# A nanobody against a DNA-packaging protein from Anaerococcus

Target, the Anaerococcus DNA-packaging protein (possibly one domain of it): MKNAEKIDSLTTLVKQREGILNSVQDEYIKAIVEGVIKELEKQHGISVNLDDMDIFMLIVDMASFRYSNRDSIEGFPKHLEYRLRNFYINKSNDIEGE

Starting nanobody, numbered sequentially along the chain: QVQLQESGGGLVQAGGSLRVSCAASGRTSSIEYTAWFRQAPGKEREFLAAMTLREPFLYGDSVRGRFTISRDYAKNSVDLQLDGLRPEDTAVYYCAAYVPPGRSSAFGTEKYWGQGTQVTVSS

All structures and binding effects described here were computed, and none were measured.

## The binding loops around target L13, Q16 and R17

Trial 1 introduced Y33R/Y59D/F107W/K111R, and our calculations indicated that it disfavored complex formation. Binder Y33 had rested against target L13 and M57 and hydrogen-bonded to target R17, while binder K111 formed a salt bridge with target D54. The variant could not be placed reliably. An arginine beside nonpolar residues and another positive charge may have been a poor fit.

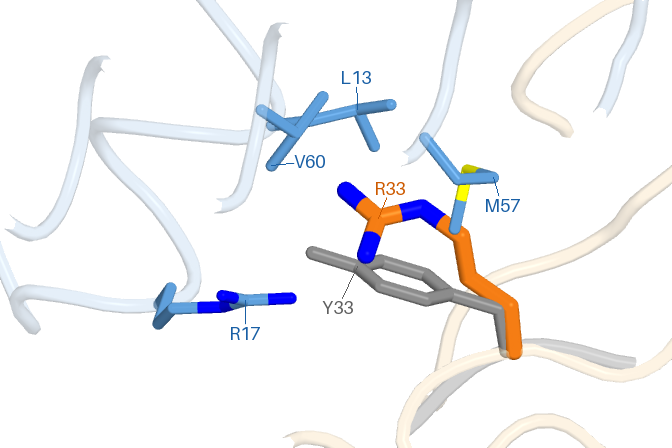
Y33R, laid onto the earlier pose near target L13, R17 and M57, with the old side chain gray, the new one orange and target residues blue. The close-ups each come from a single predicted structure, whose polar contacts are dashed; the text counts only contacts that most of the models share.

With T52H/P100D/G108L in trial 2, the binder likely ranked below the running best, still the starting design. Binder T52 had hydrogen-bonded to target Q16, and the other two positions only grazed the target. Histidine may have been too bulky there, but no dependable structure emerged to show it.

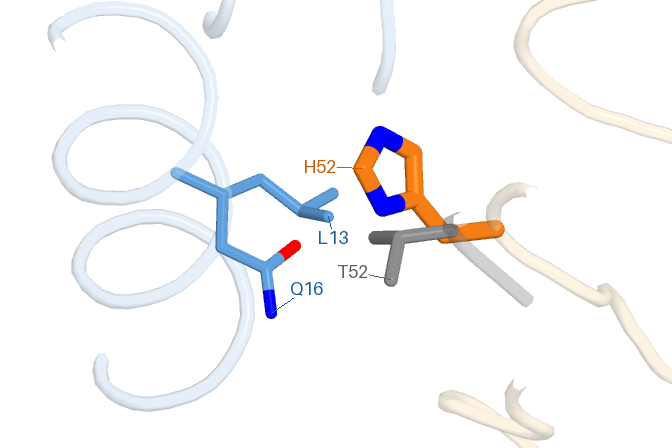
T52H beside target L13 and Q16.

Our model suggested that E55A/L58G/Y98R/G102R, in trial 3, hindered recognition. It removed the side chains that hydrogen-bonded to target Q16 (binder E55) and lay against target M1 and F56 (binder L58). It also put a charge where binder Y98 had brushed target M53 and M57. Any of these could have mattered, and the pose was uncertain.

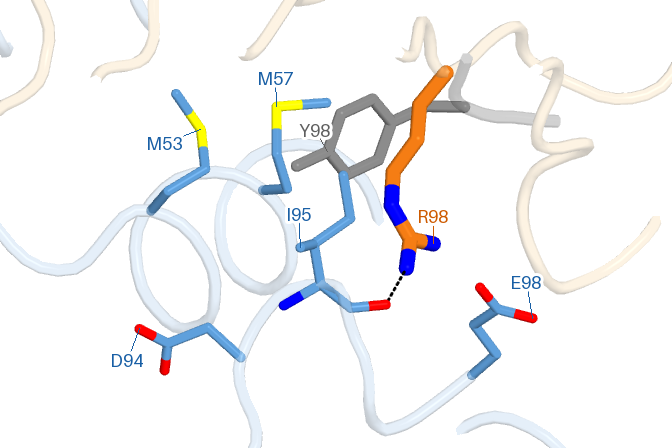
Y98R with target M53, M57 and I95.

In trial 4, E32Y/P101N/F107L was calculated to disfavor the complex. Binder E32 had formed a salt bridge with target R17, which a neutral tyrosine could not replace, and binder P101 had leaned on target H79. Again the model found no trustworthy arrangement.

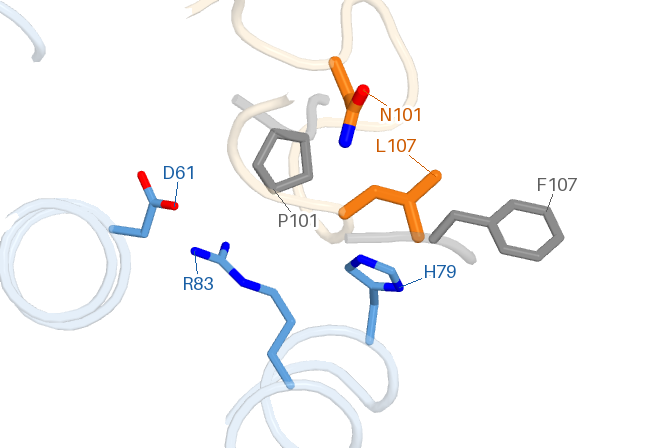
F107L and P101N near target D61, H79 and R83.

With T52V/F57Y/L58I, trial 5 likely fell below the running best. Valine lacked the hydroxyl that binder T52 could offer target Q16, while tyrosine added one to a ring lying among nonpolar target L13, M53 and F56. Both were plausible costs, though the binding geometry remained unresolved.

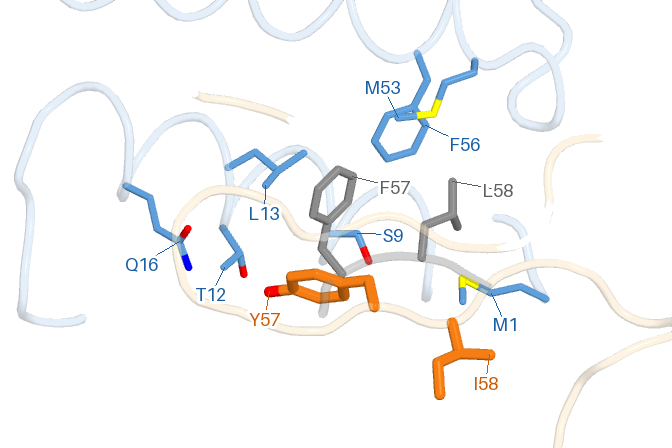
F57Y and L58I, laid onto the earlier pose near target L13, M53 and F56.

For trial 6, our model suggested that Y33L/S105G/A106D greatly enhanced recognition, and it became the running best. Binder L33 kept the contact with target L13 but gave up the tyrosine's contacts with target M57 and R17. Binder D106 made a backbone-to-backbone hydrogen bond with target H79, while G105 had no lasting contact.

The nanobody also shifted. Its E32 reached target L13, and its F57 settled against target S9 and T12, losing its hydrogen bond to S9 and its contact with M53. The smaller residue at 33 may have allowed a better seating, but no substitution was tested alone.

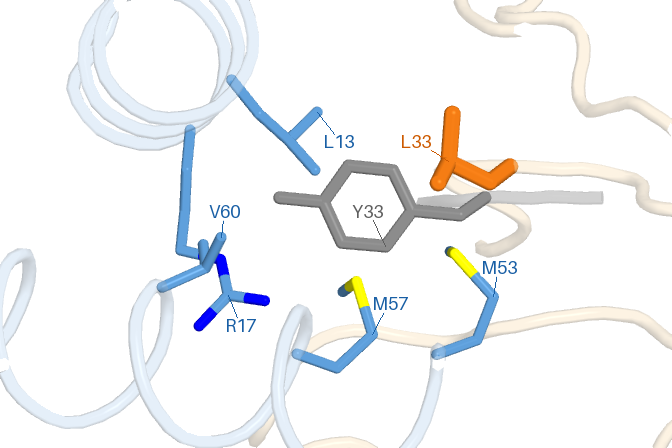
Y33L among target L13, R17 and M57.

## CDR2, CDR3 and the target's helical face

Our calculations indicated that Y98H/E110Q/Y112N, in trial 7, strongly disfavored complex formation. Binder H98 still met target M57, but positions 110 and 112 both lost their hold on target I95. The pose moved, and binder E32 and L33 left target L13. The loss of nonpolar contact at both sites may explain the drop.

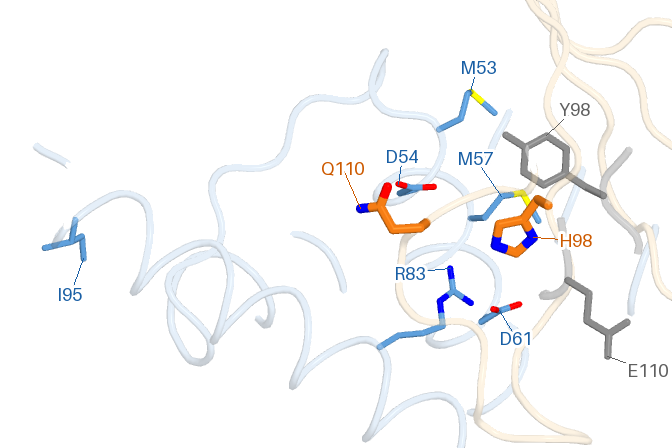
Y98H and E110Q with target D54, M57 and I95.

With T52V/F57I/E110D in trial 8, the binder likely ranked below the running best. Binder F57 had spanned target S9, T12, L13 and F56, whereas isoleucine made no stable contact. In the shifted pose, binder V52 met target L13 instead of Q16. Binder D110 gained a salt bridge with target R83 but sat near the like charge of target D61. The lost aromatic surface may have outweighed the new charge pair.

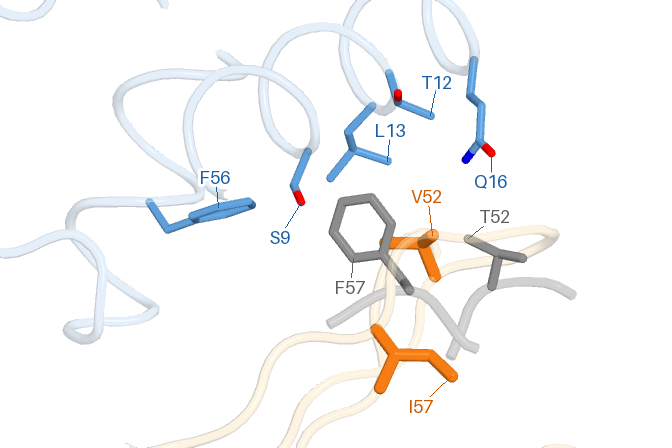
F57I and T52V near target L13, Q16 and F56.

Our model suggested that L58I/D106P/T109G, in trial 9, severely hindered recognition. Binder T109 had hydrogen-bonded to target R17 and D61 and touched target M57, and glycine kept none of this. Binder P106, a residue with no backbone NH, lost the bond to target H79. Binder I58 stayed on target F56 as the pose moved, so the CDR3 losses seemed the likelier cause.

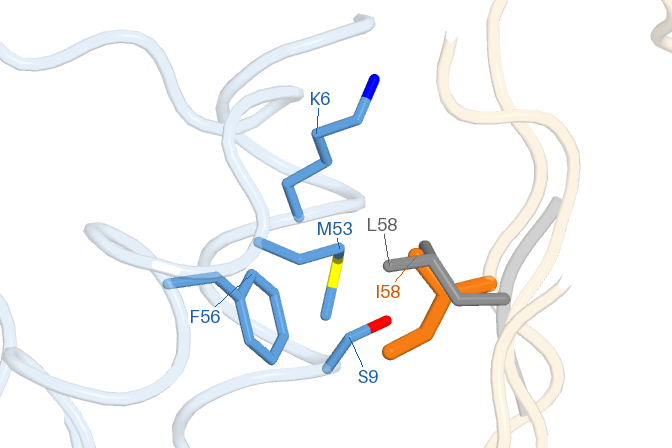
L58I with target K6, S9 and F56.

In trial 10, L33M/F57A/D106E was computed to disfavor the complex. The nanobody shifted, and its M33 lay against target M57 rather than L13. Binder A57 lost the ring's broad contact, and E106 lost the bond to target H79. New contacts, including a backbone hydrogen bond from binder L53 to target Q16, apparently did not compensate.

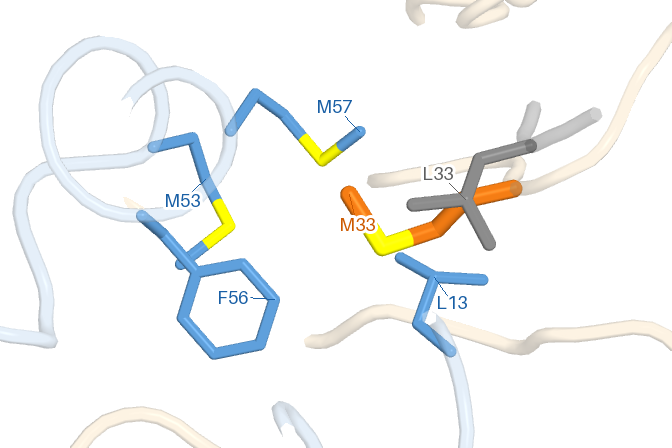
L33M among target L13, M53 and M57.

With L33I/Y98S/G108S/T109E, trial 11 likely ranked far below the running best. Serine removed the binder's Y98 ring from target M57, and glutamate replaced the threonine that hydrogen-bonded to acidic target D61. Charge repulsion was a reasonable suspicion, but there was no reliable structure to check it against.

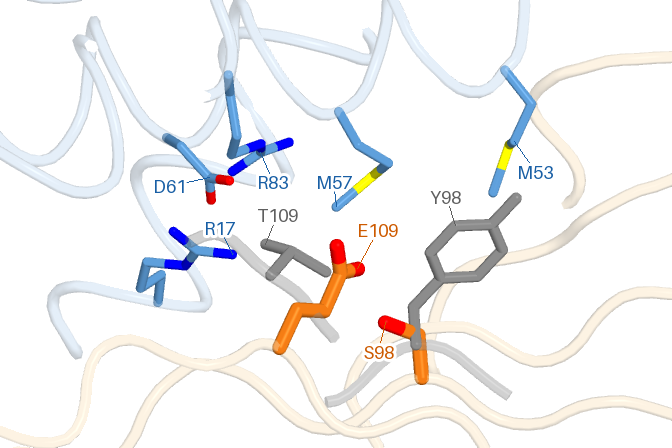
T109E and Y98S near target R17, M57 and D61.

Our model suggested that L33V/T52L/T109D, in trial 12, sharply hindered recognition. Binder V33 and L52 both touched target L13, but binder F57 lost target T12 and L13 as the pose changed. Binder D109 formed a salt bridge with target R17, yet now had a like charge beside target D61 in place of hydrogen bonds. A site flanked by opposite charges probably suited a neutral hydroxyl, which can both donate and accept.

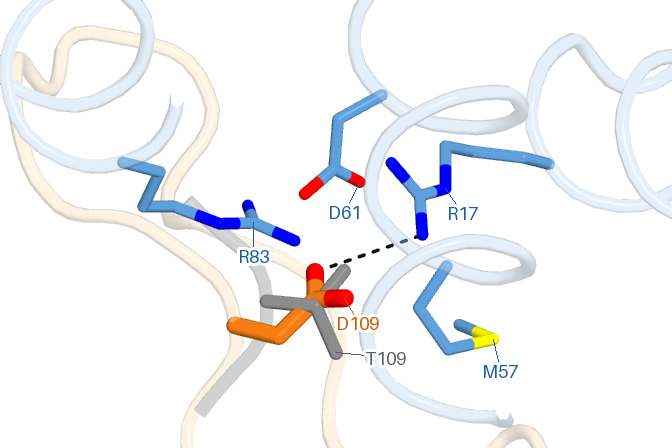
T109D with target R17, D61 and R83.

## CDR2 along target K6 to Q16, and the CDR3 flank

Our calculations indicated that T52S/P56L/L58I/G108N, in trial 13, favored complex formation, and it became the running best. Binder P56 had made no steady contact, whereas leucine lay across target S9, T12 and L13. Binder S52 hydrogen-bonded to target Q16, I58 kept target K6 and F56, and N108 only skimmed target D61.

In the adjusted pose, binder R54 reached target Q16, and backbone hydrogen bonds joined binder Y59 to target K6 and binder D61 to target D51. Binder F57 let go of target S9 and T12, and binder L33 loosened from target L13. The gain seemed to reflect a reseating of CDR2 as a whole.

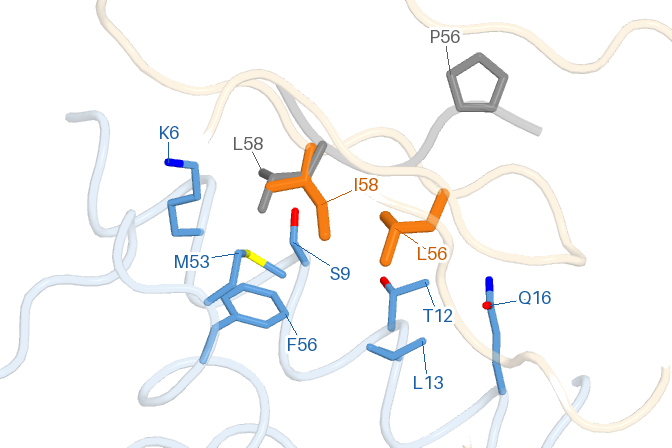
L58I and P56L along target K6, S9, T12, L13 and F56.

With R54N/L56P/N108P/T109I in trial 14, the binder likely ranked below the new running best. Binder P56 retained the leucine's partners this time, so that contact did not require leucine. However, binder N54 lost target Q16, and I109 lost the hydrogen bonds to target R17 and D61. Isoleucine branches like threonine but has no hydroxyl, which again suggested a polar role at 109.

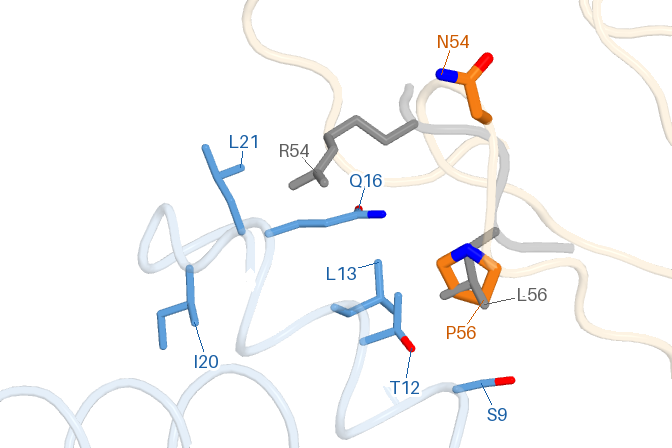
L56P and R54N near target S9, T12, L13 and Q16.

Our model suggested that S52I/G105D/D106E/F107V, in trial 15, greatly hindered recognition. Binder I52 traded the hydrogen bond to target Q16 for contact with target L13 and F56. Binder R54 lost target Q16, and L56 lost target S9 and L13. Binder V107 reached target H79 and L80, while the new acids made little or no contact. Disturbing CDR2 may have cost more than CDR3 gained.

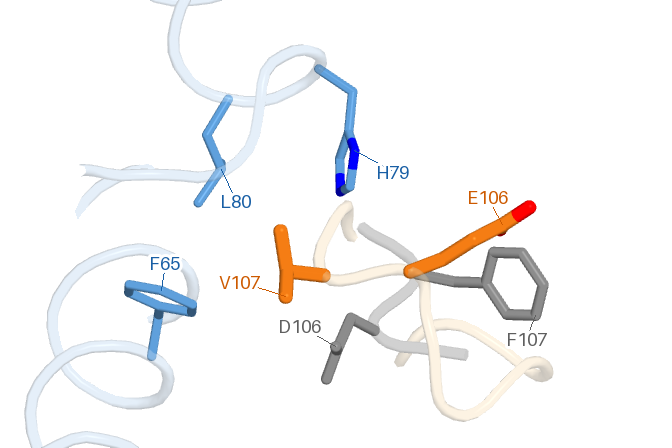
F107V and D106E near target F65, H79 and L80, with the old binder laid onto the new pose.

In trial 16, E32Y/D106Y/N108W/K111Y was calculated to disfavor the complex strongly. The rings added contacts: binder Y32 reached target M57, Y106 met target H79, and W108 lay against target H79, L80 and R83. But the salt bridges from binder E32 to target R17 and binder K111 to target D54 disappeared, as did the backbone bonds to target K6 and D51. Extra aromatic surface appeared a poor exchange for these polar links.

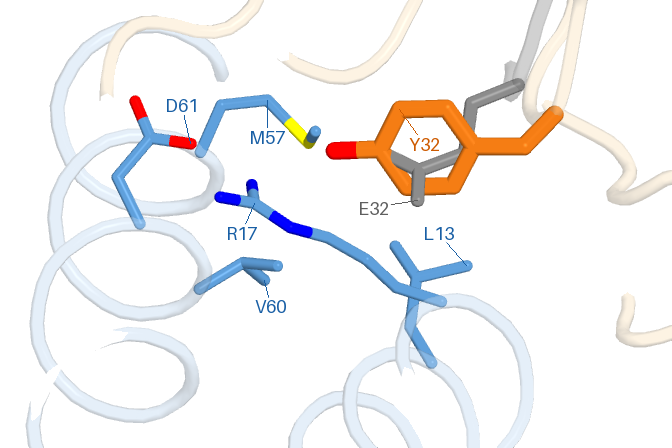
E32Y among target L13, R17 and M57.

With L33A/G105S/D106S, trial 17 likely ranked far below the running best. Binder L33 had only lightly touched target L13, M53 and M57, and alanine lost even that. Positions 105 and 106 had no steady contact before or after, so local contacts did not explain so large a drop. The backbone bonds to target K6 and D51 also vanished, hinting at an indirect effect.

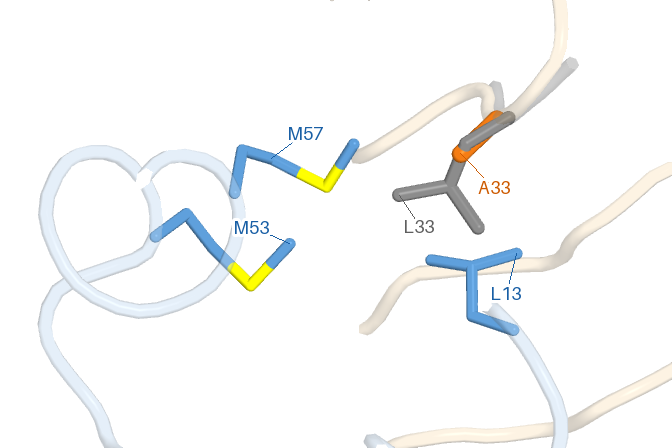
L33A near target L13, M53 and M57.

Our model suggested that L56R/F107K/N108V, in trial 18, hindered recognition. Binder R56 hydrogen-bonded to target S9 and the backbone of target E5 and lay along D8, S9 and T12, but no longer covered L13. Binder E32 also left target L13, although binder L33 regained it. Binder K107 and V108 met target H79 and R83, respectively. With so many gains, the contacts gave no clear reason for the decline.

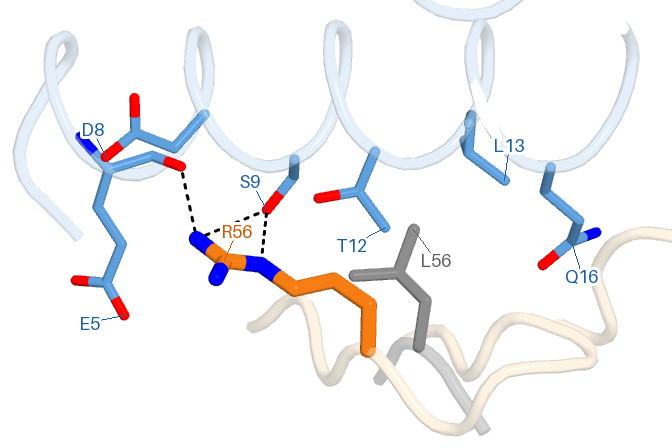
L56R along target E5, D8, S9 and T12.

## What this target wants from a binder

The best design overall came from trial 13 and carried Y33L/T52S/P56L/L58I/S105G/A106D/G108N. It had a confidently modelled interface and was predicted to bind far better than the start.

Its sequence: QVQLQESGGGLVQAGGSLRVSCAASGRTSSIELTAWFRQAPGKEREFLAAMSLRELFIYGDSVRGRFTISRDYAKNSVDLQLDGLRPEDTAVYYCAAYVPPGRSGDFNTEKYWGQGTQVTVSS

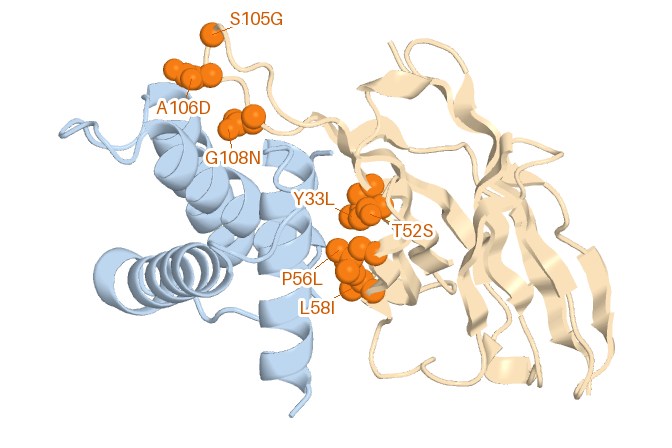
The final complex, with the target pale blue, the binder pale orange and side chains that differ from the start as orange spheres.

The predictions favored nonpolar side chains over the target's helices: binder L56 on target S9, T12 and L13, I58 on target K6 and F56, Y98 on target M57, and framework F37 and F47 on target M53. Leucine was the preferred residue at binder 33, despite its light final contact.

Around that surface, they favored matched polar partners: an acid at binder 32 for target R17, a lysine at 111 for target D54, a small hydroxyl at 52 for target Q16, and threonine at 109 between target R17 and D61. Backbone bonds to target K6 and D51 and a salt bridge from binder R64 to target E5 completed the edge.

The predictions disfavored designs that put an acid or a residue without a hydroxyl at binder 109, placed larger or nonpolar residues at 52, removed the ring at 57, or traded salt bridges for aromatics. Added contacts around target H79 did not guarantee a gain. Because every trial combined substitutions, these preferences remained inferences about individual positions.